# Shaping a nanobody against an ABM domain-containing protein

The target is an ABM domain-containing protein.

Target sequence: MFFFTDLLINYFFVNYFCMVITTLESIVKEKKWKTLQGAYRNLAKTSKNRPSESFLIQSLDNPSLWRIISIWKDMETLQKVRESGKTPTGILIFREAGAEPTLTIFDVKGIL

Starting nanobody, numbered sequentially rather than by an antibody scheme: EVQLVESGGGLVQAGGSLRLSCVASGITEGIDRAAWYRQPPGNERDWVATISDDRTYYADSVKGRFTVSRDNAKNTLYLQMNSLEPEDTATYYCWDLDRDIWGQGTLVTVSS

Computed backbone of the complex, before any changes:
Amino acid sequence: MFFFTDLLINYFFVNYFCMVITTLESIVKEKKWKTLQGAYRNLAKTSKNRPSESFLIQSLDNPSLWRIISIWKDMETLQKVRESGKTPTGILIFREAGAEPTLTIFDVKGIL
Amino acid sequence: EVQLVESGGGLVQAGGSLRLSCVASGITEGIDRAAWYRQPPGNERDWVATISDDRTYYADSVKGRFTVSRDNAKNTLYLQMNSLEPEDTATYYCWDLDRDIWGQGTLVTVSS
């Protein structure tokens, strides 16, 4: 029982430590909020190198602040997008709404 | 220097058809991900259709009437517009998503 549980725990920790999370963030003018949401629906599915999960989120404390959160299974998958020479879909989504987002990349150091 | 030029717009009667072309110059690879957008007079730019690889996507307002296609031997994106209605009146733009380059637009006017 301990041996089997230890293998499962190690497997989860290895996989989660390979994950990378990206955040694209910008202030978006209120008149463009529907445009941003539409661009997300219309463009996100056209990406070839897609994240495992993607979220479009709006700050409750500052509703003009928007983010696209993307979960990537590993850095290699993200680097294919970054090294493609093509404009990432998340950037296109914000640009349609008249915004230029800031990218931040996070390594996952723990999960509860 | 990559440029997109739309053509094929004009005046057409309701129920009629037009085919728009978008020719890319200055590229050494074909067009991969591309979209058509339209801007009705006095309104915001609206998504019309997207082509990515061999998949096509359409706004609900144009499904069954419009068809997006491309011919990469000619570096050209097409929009076939059938059963045109007065609400289809707009300036139509092509967008190379991977390169994030827009054309200058071509005007379509659909009269009653």
């Amino acid at each position: 029982m301990f041996f089997f549980t230890d293998l499962l725990i190690n497997y989860f920790f290895v996989n989660y430590f390979c994950m990378v999370i990206t955040t694209l963030e910008s202030i978006v003018k209120e008149k463009k909020w529907k445009t941003l949401q539409g661009a997300y629906r219309n463009l996100a599915k056209t990406s070839k190198n897609r994240p495992s999960e993607s979220f479009l989120i709006q700050s409750l404390d500052n509703p003009s602040l928007w983010r696209i959160i993307s979960i990537w299974k590993d850095m290699e998958t993200l680097q294919k997008v970054r090294e493609s020479g093509k404009t990432p879909t998340g950037i296109l989504i914000f640009r349609e709404a008249g915004a230029e987002p800031t990218l931040t990349i996070f390594d996952v150091k723990g999960i509860l | 220097e990559v440029q997109l030029v739309e053509s094929g717009g004009g005046l057409v009667q309701a129920g009629g058809s037009l085919r728009l072309s978008c020719v890319a110059s200055g590229i050494t690879e074909g067009i991969d991900r591309a979209a058509w957008y339209r801007q009705p007079p006095g309104n915001e730019r609206d998504w019309v259709a997207t082509i990515s690889d061999d998949r096509t996507y359409y706004a609900d307002s144009v499904k069954g009437r419009f068809t997006v296609s491309r011919d990469n031997a000619k570096n050209t994106l097409y929009l076939q517009m059938n059963s045109l209605e007065p609400e289809d009146t707009a300036t139509y733009y092509c967008w190379d998503l991977d390169r994030d380059i827009w054309g200058q637009g071509t005007l379509v006017t659909v009269s009653s």

The structures and effects on binding all come from a prediction model, so they are plausible guesses, not measurements.

## The CDR3 loop and the edge of CDR2

Step 1 examines D98S, and the predicted result is a large loss of binding relative to the starting design. In the binder's CDR3, D98 lies against target K86 and forms a salt bridge with it, while its backbone hydrogen-bonds to target T87. With serine, the model finds no reliable placement for the nanobody. A short, neutral side chain presumably cannot hold the lysine and steady the loop. The starting design remains the parent.

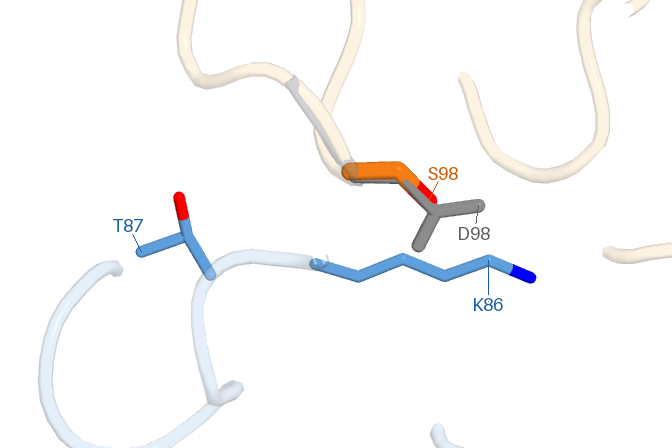
D98S beside target K86 and T87, with the old side chain gray, the new one orange and target residues blue. Dashes in these pictures mark polar contacts in a single prediction; the text goes by what most predictions agree on, which may be fewer bonds.

Step 2 concerns T50A in CDR2, and predicted binding improves. Threonine rests against target T46, whereas alanine only grazes it. Meanwhile binder Y57 gains a hydrogen bond to the backbone of target K45, and binder L97 reaches target T46. The smaller side chain may let its neighbours settle closer to this helix. T50A is carried forward.

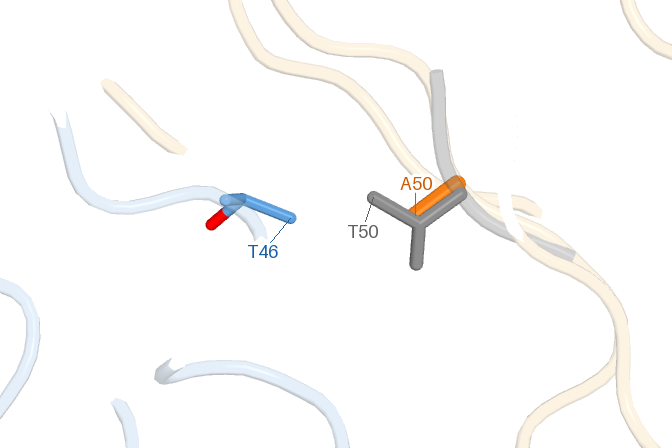
T50A beside target T46.

In step 3, modelled binding for D98Q is far weaker than for the new parent, and no convincing complex emerges. Glutamine is polar, but it lacks the charge that pairs with target K86. It is also a methylene longer than aspartate, which may fit poorly where the binder's backbone meets target T87.

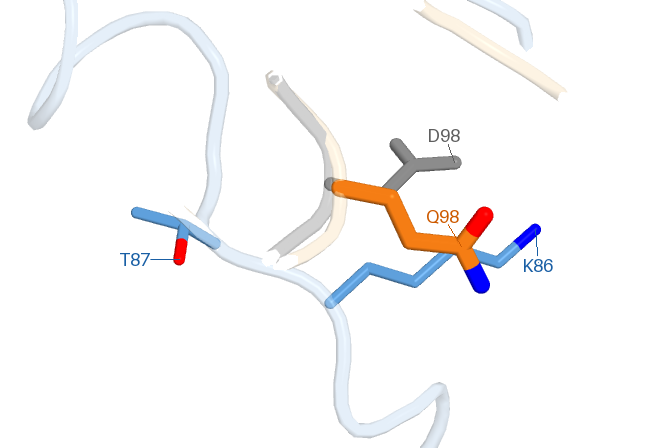
D98Q laid onto the parent's pose, with target K86 and T87.

Step 4 tests D98Y, and the result is a large computed loss. The binding mode again becomes uncertain, leaving no new contacts to interpret. An aromatic ring can lie along a lysine side chain, but here it appears to be no substitute for a compact carboxylate at target K86. Binder D98 stays.

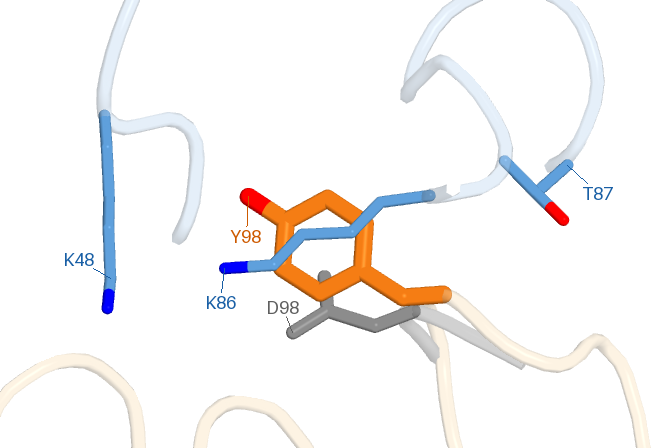
D98Y laid onto the parent's pose, with target K48, K86 and T87.

## The leucine patch and the periphery

Step 5 brings W95L/L97W, and predicted binding worsens sharply. In the parent, both CDR3 residues cover target L43 and L92, and L97 also meets target T46. After the swap, the nanobody docks differently. Its L95 leans on target R82, while its W97 lies among target L78, Q79, R82 and L103, hydrogen-bonding to Q79 and, through its backbone, to R82. The composition is unchanged, so the placement of bulk seems to matter, though neither mutation can be blamed alone.

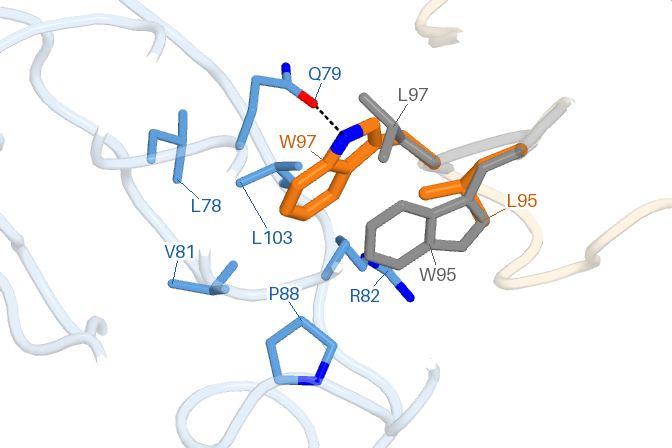
W95L/L97W, with the old binder laid onto the new pose near target L78, Q79, V81, R82, P88 and L103.

In step 6, expected binding for E29D/R55T is stronger than for the parent. Neither position, in CDR1 and CDR2 respectively, holds a steady contact with the target before or after. Elsewhere, binder W47 now meets target K45 and binder W95 meets target E96, while binder L97 lets go of target T46. These shifts do not clearly explain the gain, and the mutations were not tested separately. Both are carried forward.

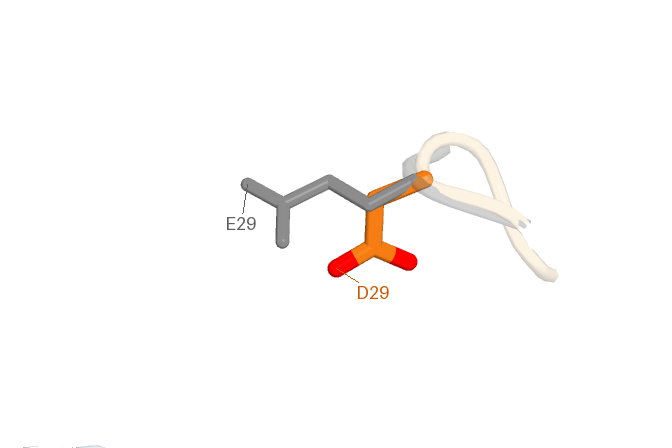
E29D, with no target residue close enough to draw.

## The loop lysines

Step 7 examines D98N, and the prediction is a loss relative to the parent. Asparagine preserves the packing against target K86 and the backbone hydrogen bonds to target T87, but cannot form the salt bridge. Binder D32 also loses its salt bridges to target K48 and K86, and binder R33 shifts from the backbone of target T87 toward T46 and S47.

This is a milder loss than with serine, glutamine or tyrosine. The comparison suggests that aspartate's shape maintains the pose and its charge adds to the predicted binding.

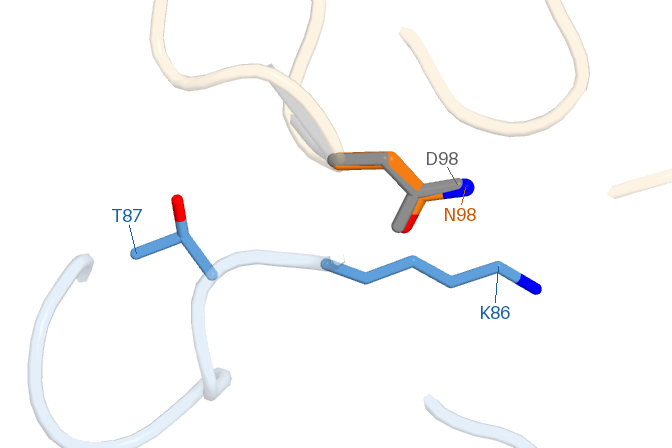
D98N beside target K86 and T87.

Step 8 concerns D53G in CDR2, and modelled binding worsens. The aspartate lies against target K48 and pairs with its charge, while glycine hardly reaches it. Losing that polar partner is a likely cause, and glycine may also loosen the loop. The parent keeps D53.

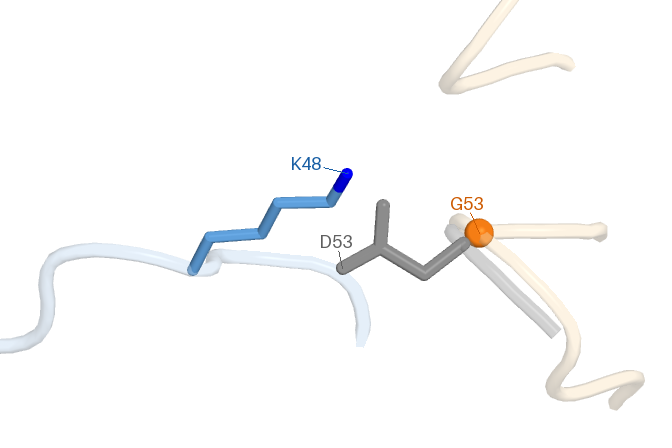
D53G beside target K48.

## The helical face

In step 9, predicted binding for W95R is stronger than for the parent. The CDR3 tryptophan covers target L43, L92 and E96, and arginine gives up that packing for a salt bridge with E96. Binder R33 also loses its hydrogen bond to the backbone of target T87, and binder W47 its contact with target K45. Where the leucine patch borders an acidic residue, a complementary charge appears to be worth more than a large ring. W95R joins the parent.

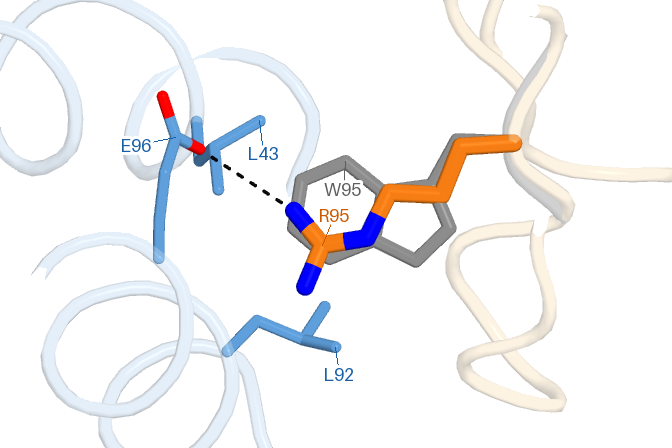
W95R beside target L43, L92 and E96.

Step 10 tests R33Y in CDR1, and the computed result is about level with the parent. Arginine hydrogen-bonds to target T46 and T89 and lies against T46, whereas tyrosine retains only the T46 interactions. Binder D32 loses its salt bridges and binder S52 its packing on target T46, but binder R95 gains a hydrogen bond to the backbone of target L92. These changes may roughly cancel, and R33 stays.

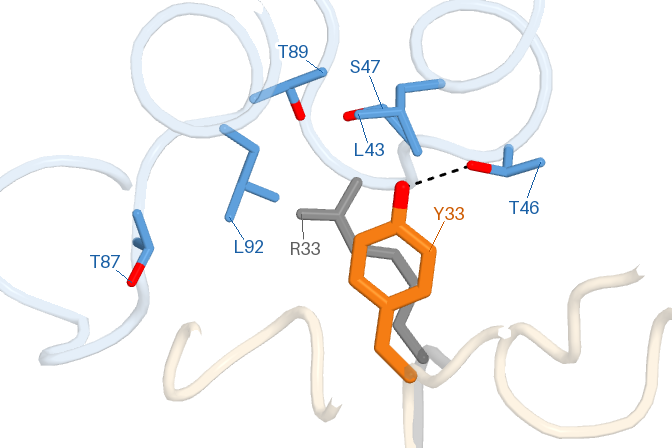
R33Y among target L43, T46, S47, T87, T89 and L92.

Step 11 brings R33L/R99F, and predicted binding worsens. Leucine still rests against target T46 but cannot hydrogen-bond to it or to target T89. In CDR3, R99 only brushes target T87, and phenylalanine makes similarly glancing contact with target G85, K86 and T87. The lost hydrogen bonds are the more visible explanation, but the pair does not separate the two effects. Neither mutation is kept.

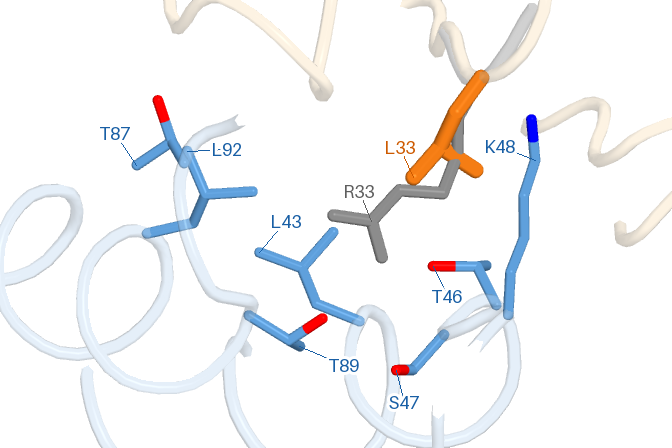
R33L with nearby target residues, including T46, T87 and T89.

## Along CDR2

In step 12, modelled binding for T55K is about the same as for the parent. Neither threonine nor lysine engages the target steadily, although binder R33 regains its hydrogen bond to the backbone of target T87. Restoring a positive charge here has no evident cost, which argues against charge removal alone explaining step 6. T55 stays.

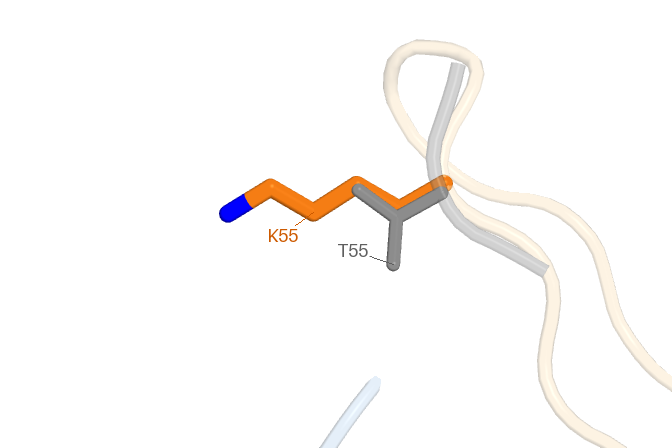
T55K, with no target residue close enough to draw.

Step 13 examines S52A, and the prediction is near parity with the parent. Alanine keeps serine's packing against target T46 but loses the hydrogen bond to its backbone, while binder R33 again picks up the backbone of target T87. The hydroxyl seems dispensable when the side chain remains small. With no gain, S52 is retained.

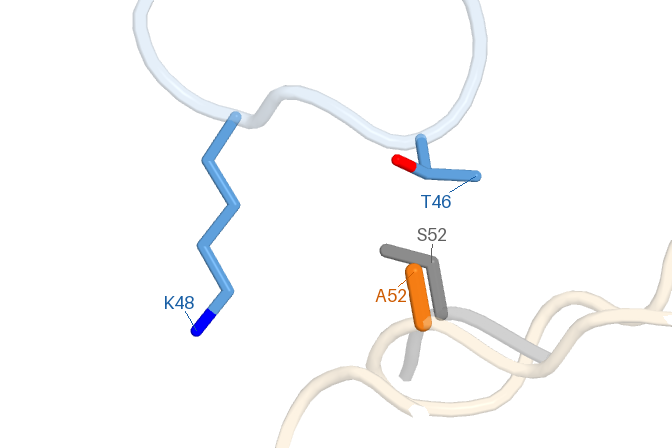
S52A beside target T46 and K48.

Step 14 concerns D53S, and expected binding holds. Serine replaces the salt bridge and packing at target K48 with a hydrogen bond. Binder D32 loses its salt bridge to target K86, and binder R95 gains a hydrogen bond to the backbone of target L92. Set beside the glycine result, this suggests that a small polar partner for target K48 is enough, even without a charge. The parent is unchanged.

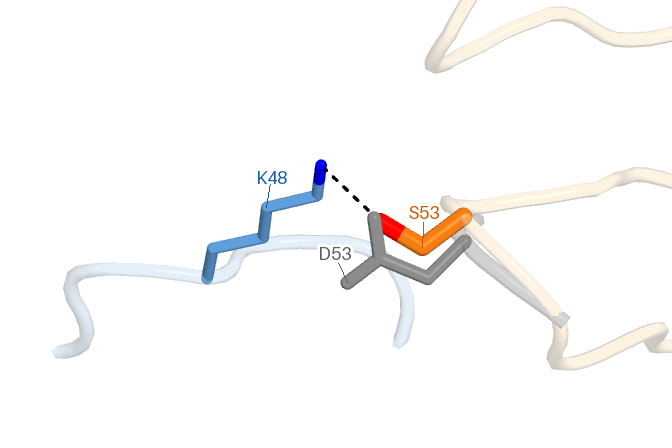
D53S beside target K48.

## Across the CDR loops

In step 15, predicted binding for D53Y/R95W is far weaker than for the parent. The pair removes the binder's charged partners for target K48 and E96, and the model cannot settle on a complex. Tryptophan at binder position 95 simply restores the design from step 6, which has a defined pose. That points to the bulky tyrosine as the likely reason the pose is lost.

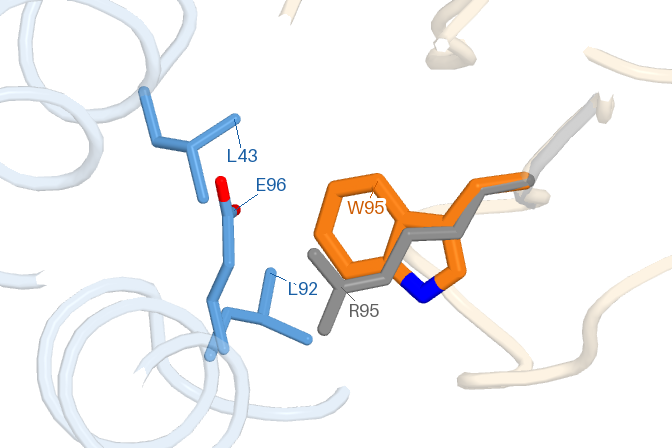
R95W, with the variant laid onto the parent's pose beside target L43, L92 and E96.

Step 16 tests R33H/D53V, and the result is a large computed loss, with no trustworthy docking. Histidine may be too short to span target T46 and T89 as arginine does, and valine offers target K48 no polar group. Either mutation or both could be responsible, and both are dropped.

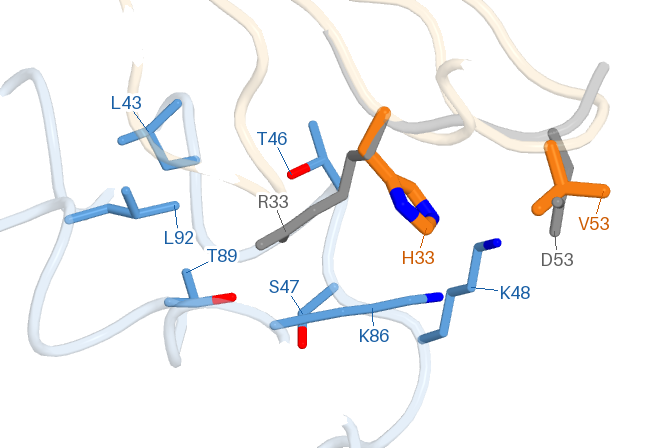
R33H/D53V laid onto the parent's pose, with target residues including T46, K48, K86 and T89.

Step 17 brings R99Y in CDR3, and predicted binding is little changed. Arginine skims target T87, and tyrosine only skims target G85, K86 and T87, so R99 stays. Tolerance of an aromatic ring here hints that R33L caused the loss in step 11, although phenylalanine itself was not tested alone.

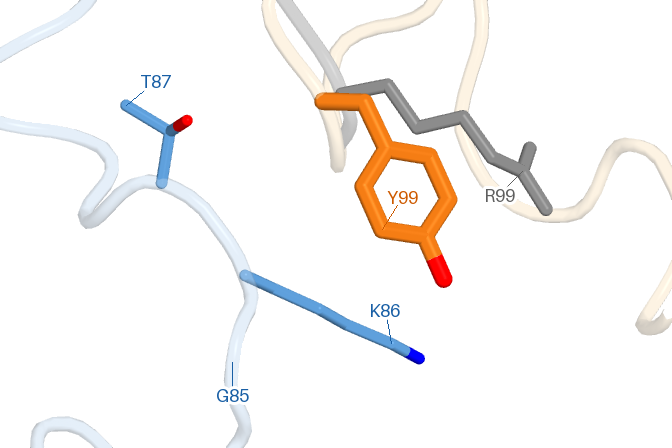
R99Y beside target G85, K86 and T87.

In step 18, modelled binding for S52Y/D100Y is far weaker than for the parent, and the nanobody has no dependable placement. In the parent, S52 sits close against target T46, while D100 in CDR3 rests on target T87 and L92 and forms a salt bridge with the target's own R95. Tyrosine could crowd the first site, and it removes the charge at the second, but their shares of the loss are unknown. Neither is kept.

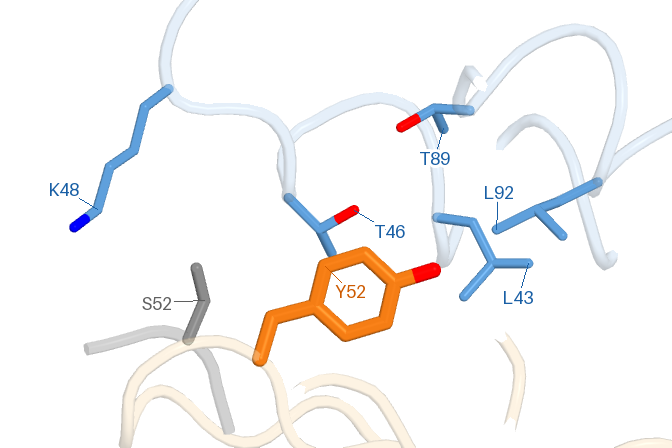
S52Y among target L43, T46, K48, T89 and L92.

## What the target wants from a binder

The best design is the parent established in step 9, carrying E29D/T50A/R55T/W95R. It is predicted to bind far better than the starting nanobody, and its interface is modelled with confidence.

Final sequence: EVQLVESGGGLVQAGGSLRLSCVASGITDGIDRAAWYRQPPGNERDWVAAISDDTTYYADSVKGRFTVSRDNAKNTLYLQMNSLEPEDTATYYCRDLDRDIWGQGTLVTVSS

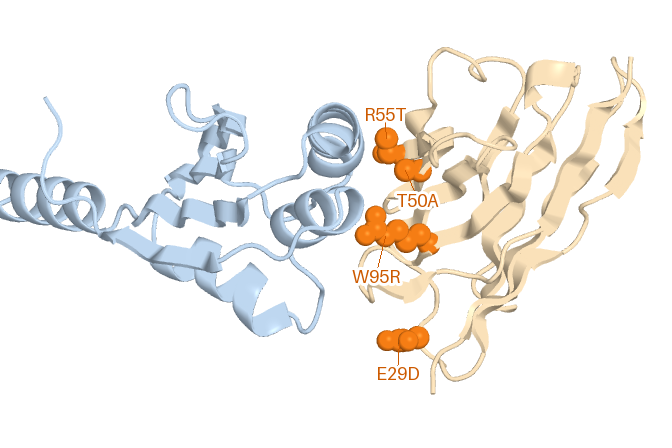
The final complex, with the target pale blue, the binder pale orange and side chains that differ from the start as orange spheres.

The predictions favor acidic side chains facing the target's loop lysines. The clearest preference is for binder D98, which pairs with target K86 while its backbone holds target T87. Binder D32 reaches both target K48 and K86, and binder position 53 suits a small polar partner for K48, either aspartate or serine.

Around target T46, they favor alanine over threonine at binder position 50 and accept serine or alanine at 52. Binder position 33 appears to need a long side chain that can hydrogen-bond, such as arginine or tyrosine. At the leucine patch, binder L97 covers target L43 and L92, with complementary charges alongside: binder R95 for target E96, and binder D100 for target R95.

Binder Y37, E44, W47 and Y57 meet target E96, K32, N42 and K45 respectively, but were never varied. Binder positions 55 and 99 make little or no contact and tolerate the single changes tried.

The predictions argue against replacing binder D98, putting glycine or tyrosine at 53, or combining leucine at 95 with tryptophan at 97. More tentatively, since the evidence comes from paired mutations, they disfavor leucine or histidine at 33, valine at 53, and tyrosine at 52 or 100.